# Shaping a nanobody against UFC1

The target is ubiquitin-fold modifier-conjugating enzyme 1 (UFC1), the E2 enzyme for the modifier UFM1. The site spans a helix face, neighbouring strands and a loop.

Target sequence: MTEGWDTGTKETVRKIPLLSINEGPRDKELWEKRLKEELQALIKYIQINKGTDSDWFTITSNKDGTHWSGKCWYVHELIKYEFDFEFDIPATYPTTAPEIKIPSLDGKTAKMYRGGAICLTVHFKPLWAKNSPRFGIGHAMCLGLAPWMAAEIPHMVDNGVISNDS

Starting nanobody: QVQLVETGGGLVQPGGSLRLSCTASGFTFSDSVLHWVRQAPGKGLEWLSGIGAGNRLRFYADSVKGRFTISRDNAKNTLYLQMNSLQPDDTAVYFCAKSDGLFSIDEFDYWGQGTQVTVSS

Predicted complex (target, then binder):
Amino acid sequence: MTEGWDTGTKETVRKIPLLSINEGPRDKELWEKRLKEELQALIKYIQINKGTDSDWFTITSNKDGTHWSGKCWYVHELIKYEFDFEFDIPATYPTTAPEIKIPSLDGKTAKMYRGGAICLTVHFKPLWAKNSPRFGIGHAMCLGLAPWMAAEIPHMVDNGVISNDS
Amino acid sequence: QVQLVETGGGLVQPGGSLRLSCTASGFTFSDSVLHWVRQAPGKGLEWLSGIGAGNRLRFYADSVKGRFTISRDNAKNTLYLQMNSLQPDDTAVYFCAKSDGLFSIDEFDYWGQGTQVTVSS
């Protein structure tokens, strides 16, 4: 199931509540019920991170829960790198996983599409499809964005593509 | 300017109930997502509950789910927290807070001054 992820990630993701409502923003009533599940799971994940000194992101949403944005951090060789990220909830959510963008990194790695959308096609998207509708935003952060940053940020820093010049 | 004023705190015995109010001014109340947060003596801030602007979506931390009820009266620009089955570890200063987005538990635009709730026999 999570074969391509490290042990710490596998342990953490098991603590994130699974979701059940198989409906996205097209169905206004069921979307509200889905959002309740999303918020509860996300709150749990954030609380786990704070309790284990792994507080690596903040996140907010617009008023109807269809656009999400935040800040994320990665520490490489004792230097903290900060990025803004964002995503929209796709019309076919939760069948289709969200496409997470880091616009400041657009064009800086081959593991990214035009506009800064991070590439998660090899491991995350197949896992999402296998677990739909049980995965939500918290799972996308834990299994998608975090491992992508761990794989890509060190390479970009070591090759001089980004720097902590803020 | 934006103001949030909490009232309704006090001393209550274990098992008792209390209703907190938060009166708001200086912004469009009905468009805002509103929250209750508390701080026990010597502890950090603990988010408790939030209520959505348009859909009345209500959500709670596990520590208060089933005992506390968030509600709002847009005509009175007032947010409420009904607290039932209070226990000594509910003793804290209670704050209301405002955000513009549906989800925000670490970042709020404005806070009230707080109201003290003490649960003691």
């Amino acid at each position: 199931m999570t074969e391509g992820w490290d042990t710490g990630t596998k342990e953490t993701v098991r603590k994130i509540p699974l979701l059940s409502i198989n409906e996205g923003p097209r169905d206004k009533e069921l979307w509200e019920k889905r959002l309740k599940e999303e918020l509860q799971a996300l709150i749990k994940y954030i609380q786990i991170n704070k309790g284990t000194d792994s507080d690596w992101f903040t996140i907010t949403s617009n008023k109807d829960g269809t656009h999400w944005s935040g800040k994320c951090w990665y520490v490489h060789e004792l230097i903290k790198y900060e990025f803004d990220f964002e995503f929209d909830i796709p019309a076919t959510y939760p069948t289709t996983a969200p496409e997470i963008k880091i616009p400041s990194l657009d064009g800086k790695t081959a593991k990214m599409y035009r506009g800064g959308a991070i590439c998660l096609t090899v491991h995350f998207k197949p896992l999402w499809a296998k677990n739909s509708p049980r995965f939500g935003i918290g799972h996308a952060m834990c299994l998608g964005l975090a491992p992508w940053m761990a794989a890509e940020i060190p390479h970009m820093v070591d090759n001089g593509v980004i720097s902590n010049d803020s | 300017q934006v103001q949030l004023v909490e009232t309704g705190g006090g001393l209550v015995q274990p098992g008792g109930s209390l209703r907190l109010s938060c009166t708001a001014s200086g912004f469009t109340f009905s468009d805002s997502v509103l929250h209750w947060v508390r701080q026990a003596p010597g502890k950090g801030l603990e988010w408790l509950s939030g209520i959505g602007a348009g859909n009345r979506l209500r959500f709670y931390a596990d520590s208060v789910k089933g005992r506390f009820t968030i509600s709002r009266d847009n005509a009175k620009n007032t947010l409420y927290l009904q607290m039932n089955s209070l226990q000594p570890d509910d003793t804290a200063v209670y704050f209301c807070a405002k955000s513009d987005g549906l989800f925000s538990i670490d970042e709020f635009d404005y806070w009230g001054q707080g109201t003290q709730v003490t649960v003691s026999s």

On the target, L35, L39, L42, I43, I46, I59 and W68 offer hydrophobic surface, bordered by charged residues such as E32, K36 and K44 and by the polar stretch T60 to K63. Numbering is sequential along each chain, with no antibody scheme applied. All structures and binding effects here are computed, and none is measured. Each variant makes substitutions in the parent, the best nanobody so far.

1. Q: Binder F59 in CDR2 rests against target L39, and S104 in CDR3 grazes target T60. What do F59V and S104L do? A: Predicted affinity decreases, so the starting design remains the parent. No reliable binding pose emerges. Valine may be too short to cover the helix, though either substitution could be responsible.

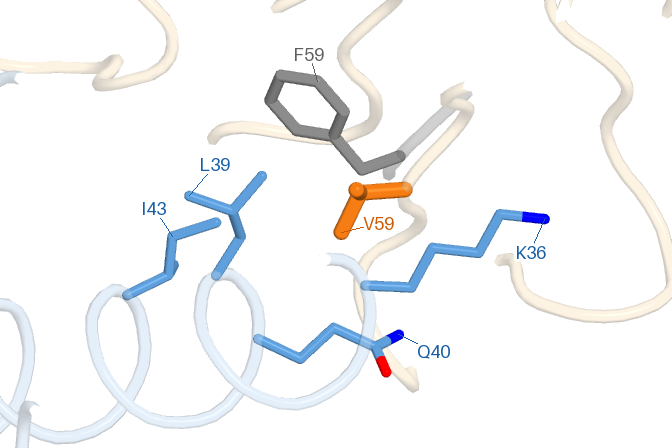
F59V near target K36, L39, Q40 and I43, with the old side chain gray, the new one orange and target residues blue. Here and below, any dashes link polar atoms that lie close in one sampled model; the text counts only contacts that most of the models share.

2. Q: In CDR2, G54 has no steady contact and R58 brushes target K36. How do G54S and R58P fare? A: The variant ranks far worse and cannot be placed with confidence. Removing glycine and adding proline both restrict the backbone, which may distort CDR2.

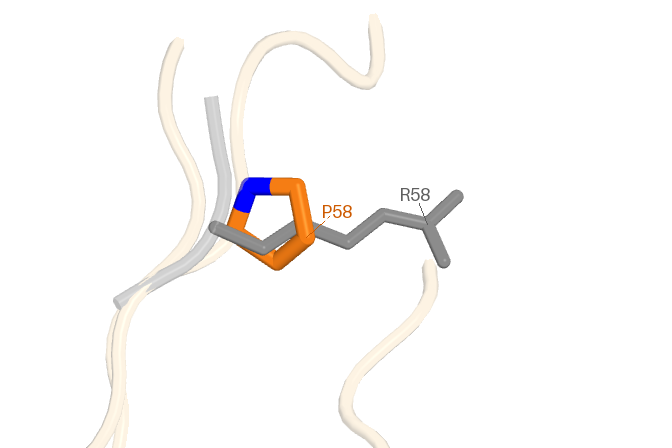
R58P, overlaid on the parent's pose.

3. Q: In CDR3, S99 makes no lasting contact, while D106 forms a salt bridge with target K50. What follows from S99L and D106G? A: Predicted affinity is lower, and the new contacts are uncertain. Losing the acidic side chain or altering the loop's shape could account for it.

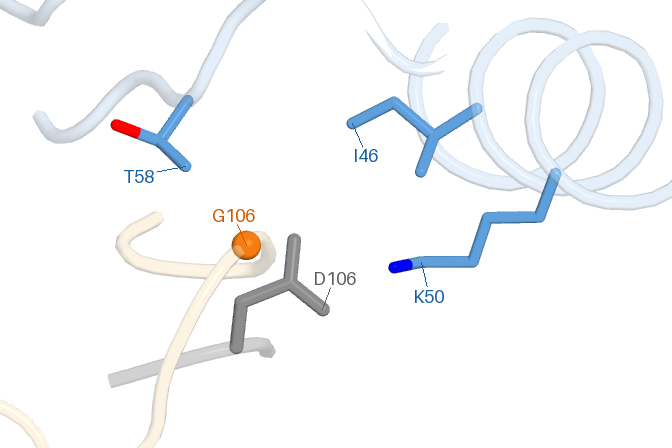
D106G beside target I46, K50 and T58.

4. Q: In CDR2, R56 lightly touches target E32 and L57 lies against it. What about R56K with L57I? A: This variant is predicted to bind much more weakly, with no dependable pose. Charge and hydrophobicity are conserved, so exact side-chain shape may matter at one or both positions.

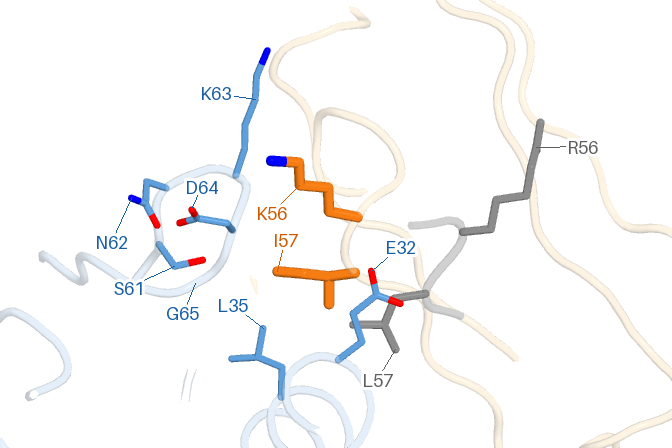
R56K and L57I, with target residues including E32, L35 and K63.

5. Q: Binder G101 skims target S61 and N62. Its neighbour L102 hydrogen-bonds to both, backbone to backbone, and contacts target L35, L39 and K63. How do G101F and L102S compare? A: The pair ranks worse, and its placement is unresolved. Serine probably gives up hydrophobic contact, while phenylalanine may crowd the loop.

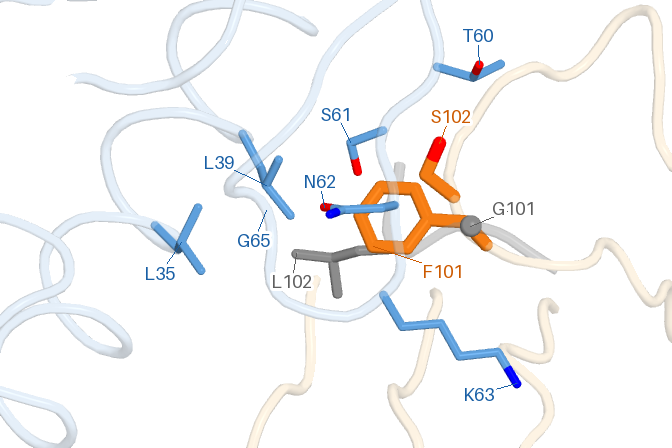
G101F and L102S on the parent's pose, near target L35, L39, S61 and N62.

6. Q: In CDR3, D100 just reaches target K63, and I105 sits against target I43 and I46. What happens with D100E and I105L? A: Predicted affinity increases, and this variant becomes the parent. E100 and L105 keep the same partners, while binder D106 loses its salt bridge to target K50. These contacts do not explain the gain, and neither substitution can be credited alone.

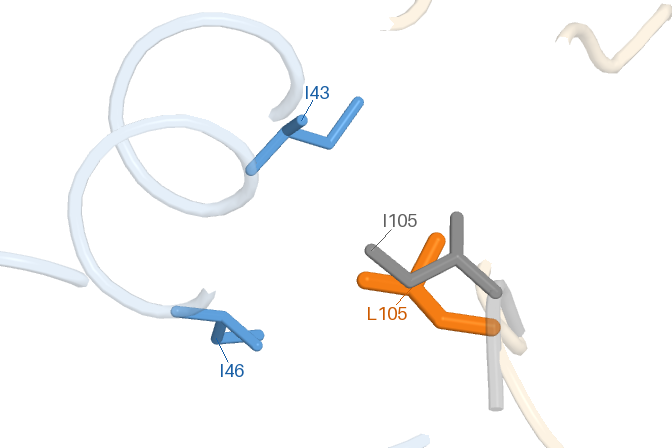
I105L beside target I43 and I46.

7. Q: In this parent, binder L57 contacts target L35 and K36, and binder S104 grazes target T60. What is the effect of L57R and S104H? A: They are predicted to be very harmful, leaving no trustworthy pose. Arginine may be repelled by target K36, or histidine may not fit where serine does.

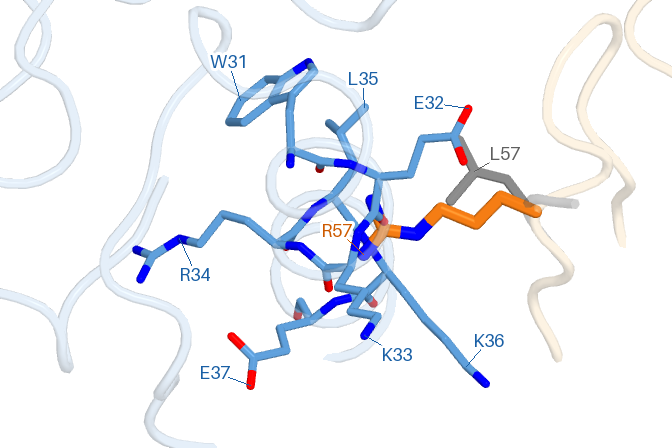
L57R on the parent's pose, near target E32, L35 and K36.

8. Q: Binder R56 now forms a salt bridge with target E32, while binder D106 brushes target T58. How does a variant with R56K and D106I rank? A: Far worse, with its contacts undetermined. R56K has now appeared in two large losses, suggesting that lysine replaces arginine's broad charged group poorly, although it is never tested alone.

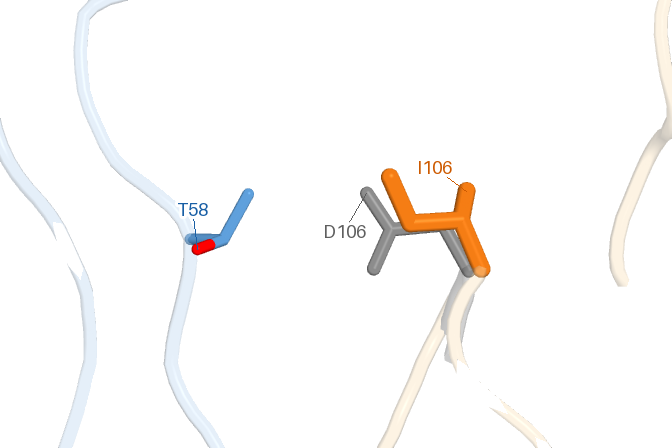
D106I beside target T58.

9. Q: V33 in CDR1 has no stable contact. Binder L102 meets target L35, L39 and K63 and bonds to the backbone of target N62. What do V33K and L102I bring? A: Predicted affinity decreases sharply, and no pose is convincing. Lysine may be hard to accommodate beside the binding loops, or isoleucine's branching may strain CDR3.

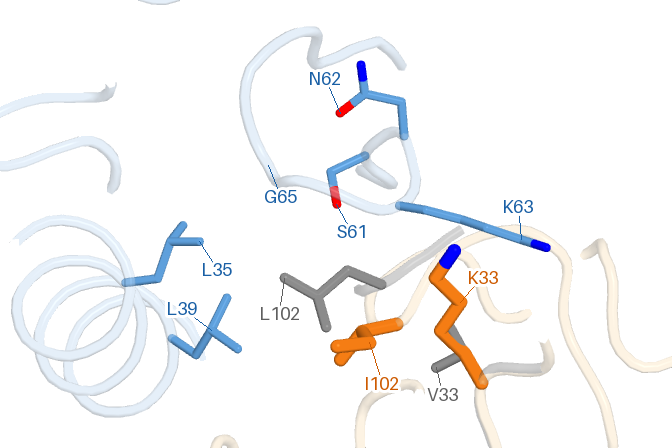
V33K and L102I on the parent's pose, with target L35, L39, N62 and K63.

10. Q: Binder L102 still has those contacts, and E107 in CDR3 has no steady partner. What if L102I comes with E107K? A: Predicted affinity is much higher, and both substitutions enter the parent. I102 keeps target N62 and K63, adds a backbone hydrogen bond to target S61, and no longer leans on target L35 or L39. K107 lightly touches target T60. The added bond or the charge reversal may help, but their effects are not separated. V33K now looks the likelier cause of the previous loss.

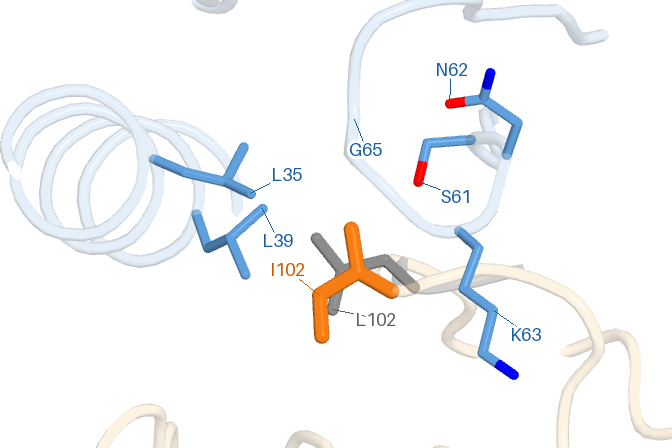
L102I among target L35, L39, S61, N62 and K63.

11. Q: Binder S104 and K107 both make glancing contact with target T60. What comes of S104H and K107L? A: The variant ranks far worse and lacks a reliable pose. A second loss involving histidine suggests limited room at position 104, though removing lysine's charge may also count.

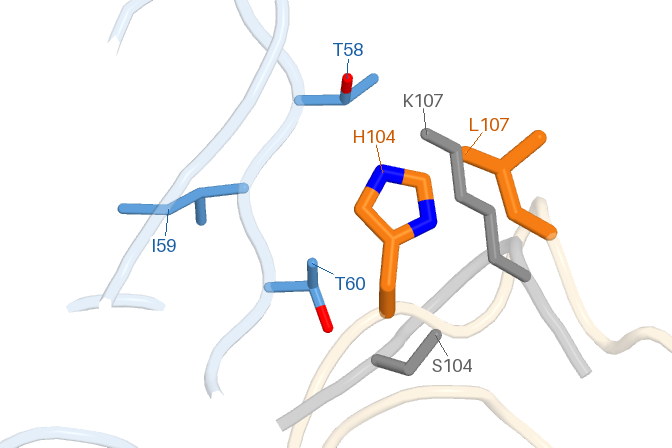
S104H and K107L near target T58, I59 and T60.

12. Q: Binder G101 skims target S61, N62 and K63, the stretch that binder I102 engages. How do G101N and I102Y perform? A: Binding is predicted to be much weaker, and the arrangement is unclear. Both side chains grow, which could push the hydrogen-bonded backbones apart.

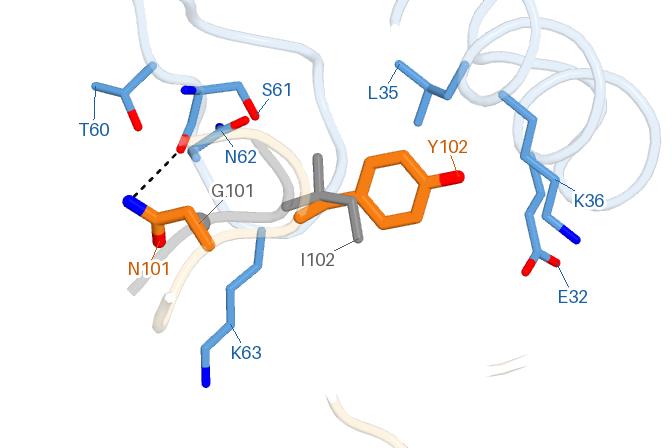
G101N and I102Y, with target residues including L35, S61, N62 and K63.

13. Q: Binder F103 nestles among target L39, L42, I43, I46, I59 and W68, and its backbone bonds to target S61. Binder S104 brushes target T60. What do F103L and S104A change? A: Predicted affinity is far lower, with no settled pose. Leucine probably underfills the pocket occupied by the ring, although losing serine's hydroxyl may contribute.

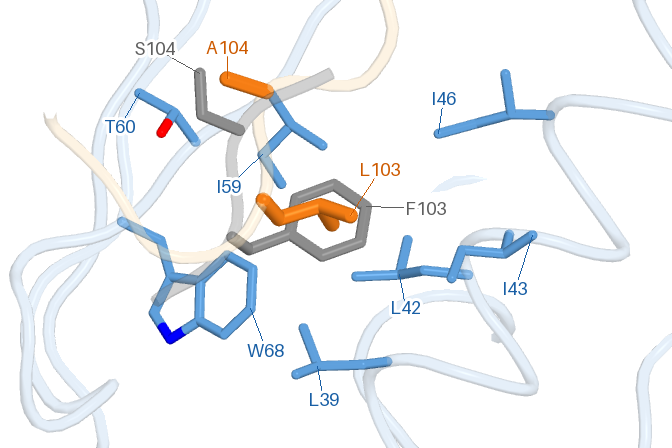
F103L and S104A with target L39, L42, I43, I46, I59, T60 and W68.

14. Q: Binder R58 grazes target K36 and Q40, and binder F103 occupies that same pocket. Where do R58K and F103M rank? A: Far below the parent, and the new contacts cannot be assigned. Flexible methionine is likely a poor stand-in for a flat, rigid ring, but R58K may share the blame.

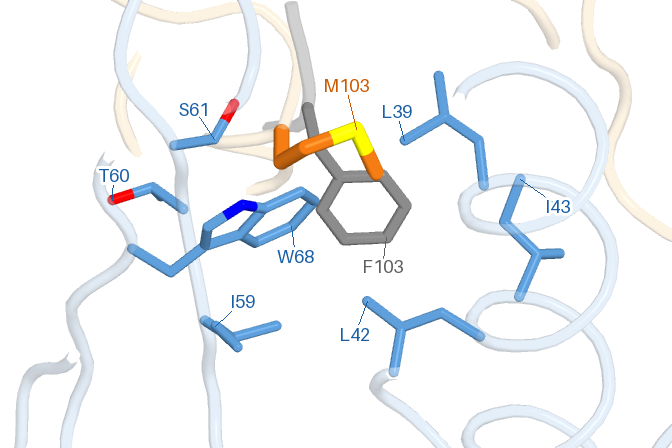
F103M on the parent's pose, near target L39, L42, I43, I59 and W68.

15. Q: Binder I102 lies along target S61 to K63, and binder L105 rests on target I46. What results from I102Q and L105W? A: The pair is predicted to be strongly harmful, and no credible pose is found. Glutamine sacrifices hydrophobic character, and tryptophan may be too bulky beside the helix.

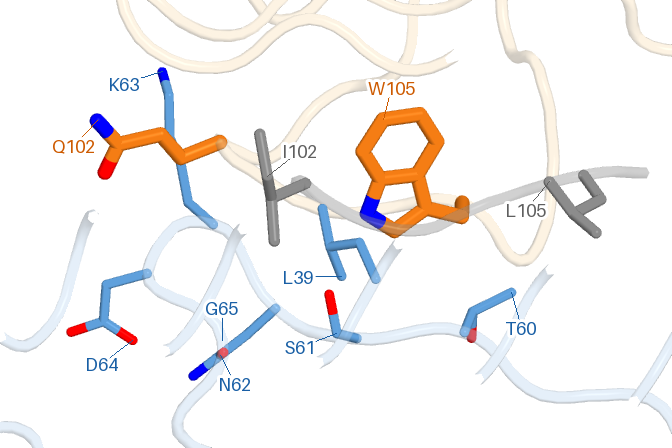
I102Q and L105W on the parent's pose, with target L39, S61, N62 and K63.

16. Q: Binder L57 presses against target K36, while binder S104 just meets target T60. How do L57I and S104R affect the design? A: Predicted affinity decreases greatly, and the pose is uncertain. Isoleucine's earlier branch may fit the helix poorly, or arginine may crowd CDR3.

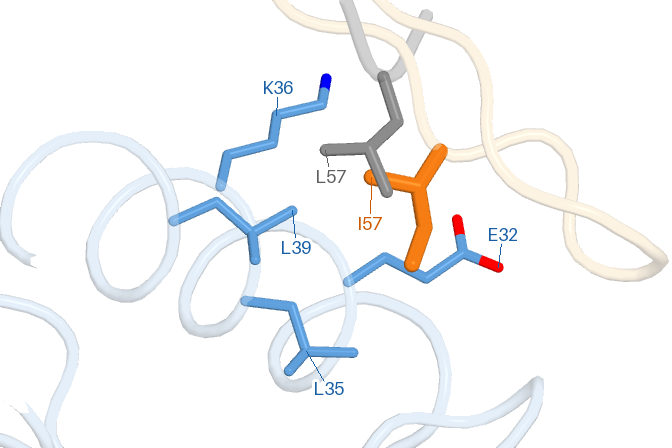
L57I near target E32, L35, K36 and L39.

The best design overall is variant 10, which carries D100E, L102I, I105L and E107K. It ranks far better than the start, and its interface is predicted with moderate confidence.

Final nanobody: QVQLVETGGGLVQPGGSLRLSCTASGFTFSDSVLHWVRQAPGKGLEWLSGIGAGNRLRFYADSVKGRFTISRDNAKNTLYLQMNSLQPDDTAVYFCAKSEGIFSLDKFDYWGQGTQVTVSS

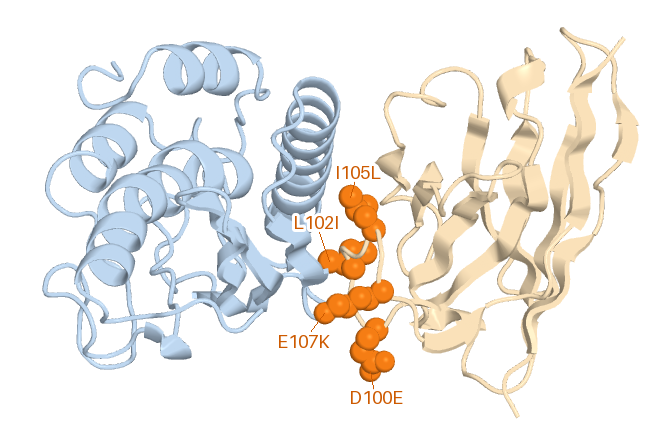
The final complex, with the target pale blue, the binder pale orange and side chains that differ from the start as orange spheres.

The predictions favor a binder centred on CDR3. It has aromatic F103 in the target's hydrophobic pocket, aliphatic I102 with its backbone bonded to target S61 and N62, and medium-sized L105 against target I46. E100 and K107 accompany the gains while making little contact. Around this core, binder W47 and F59 cover target I43, with F59 also reaching target L39, and binder L57 meets target K36. At the edges, binder R56 pairs with target E32, binder D62 pairs with target K44, and the backbone of binder D31 bonds to target K63.

The predictions disfavor replacing the ring at binder position 103, enlarging G101 or S104, putting polar or aromatic residues at 102, charging position 33, and making even conservative changes from R56 to F59. Because every substitution comes paired with another, these preferences for single positions remain inferences.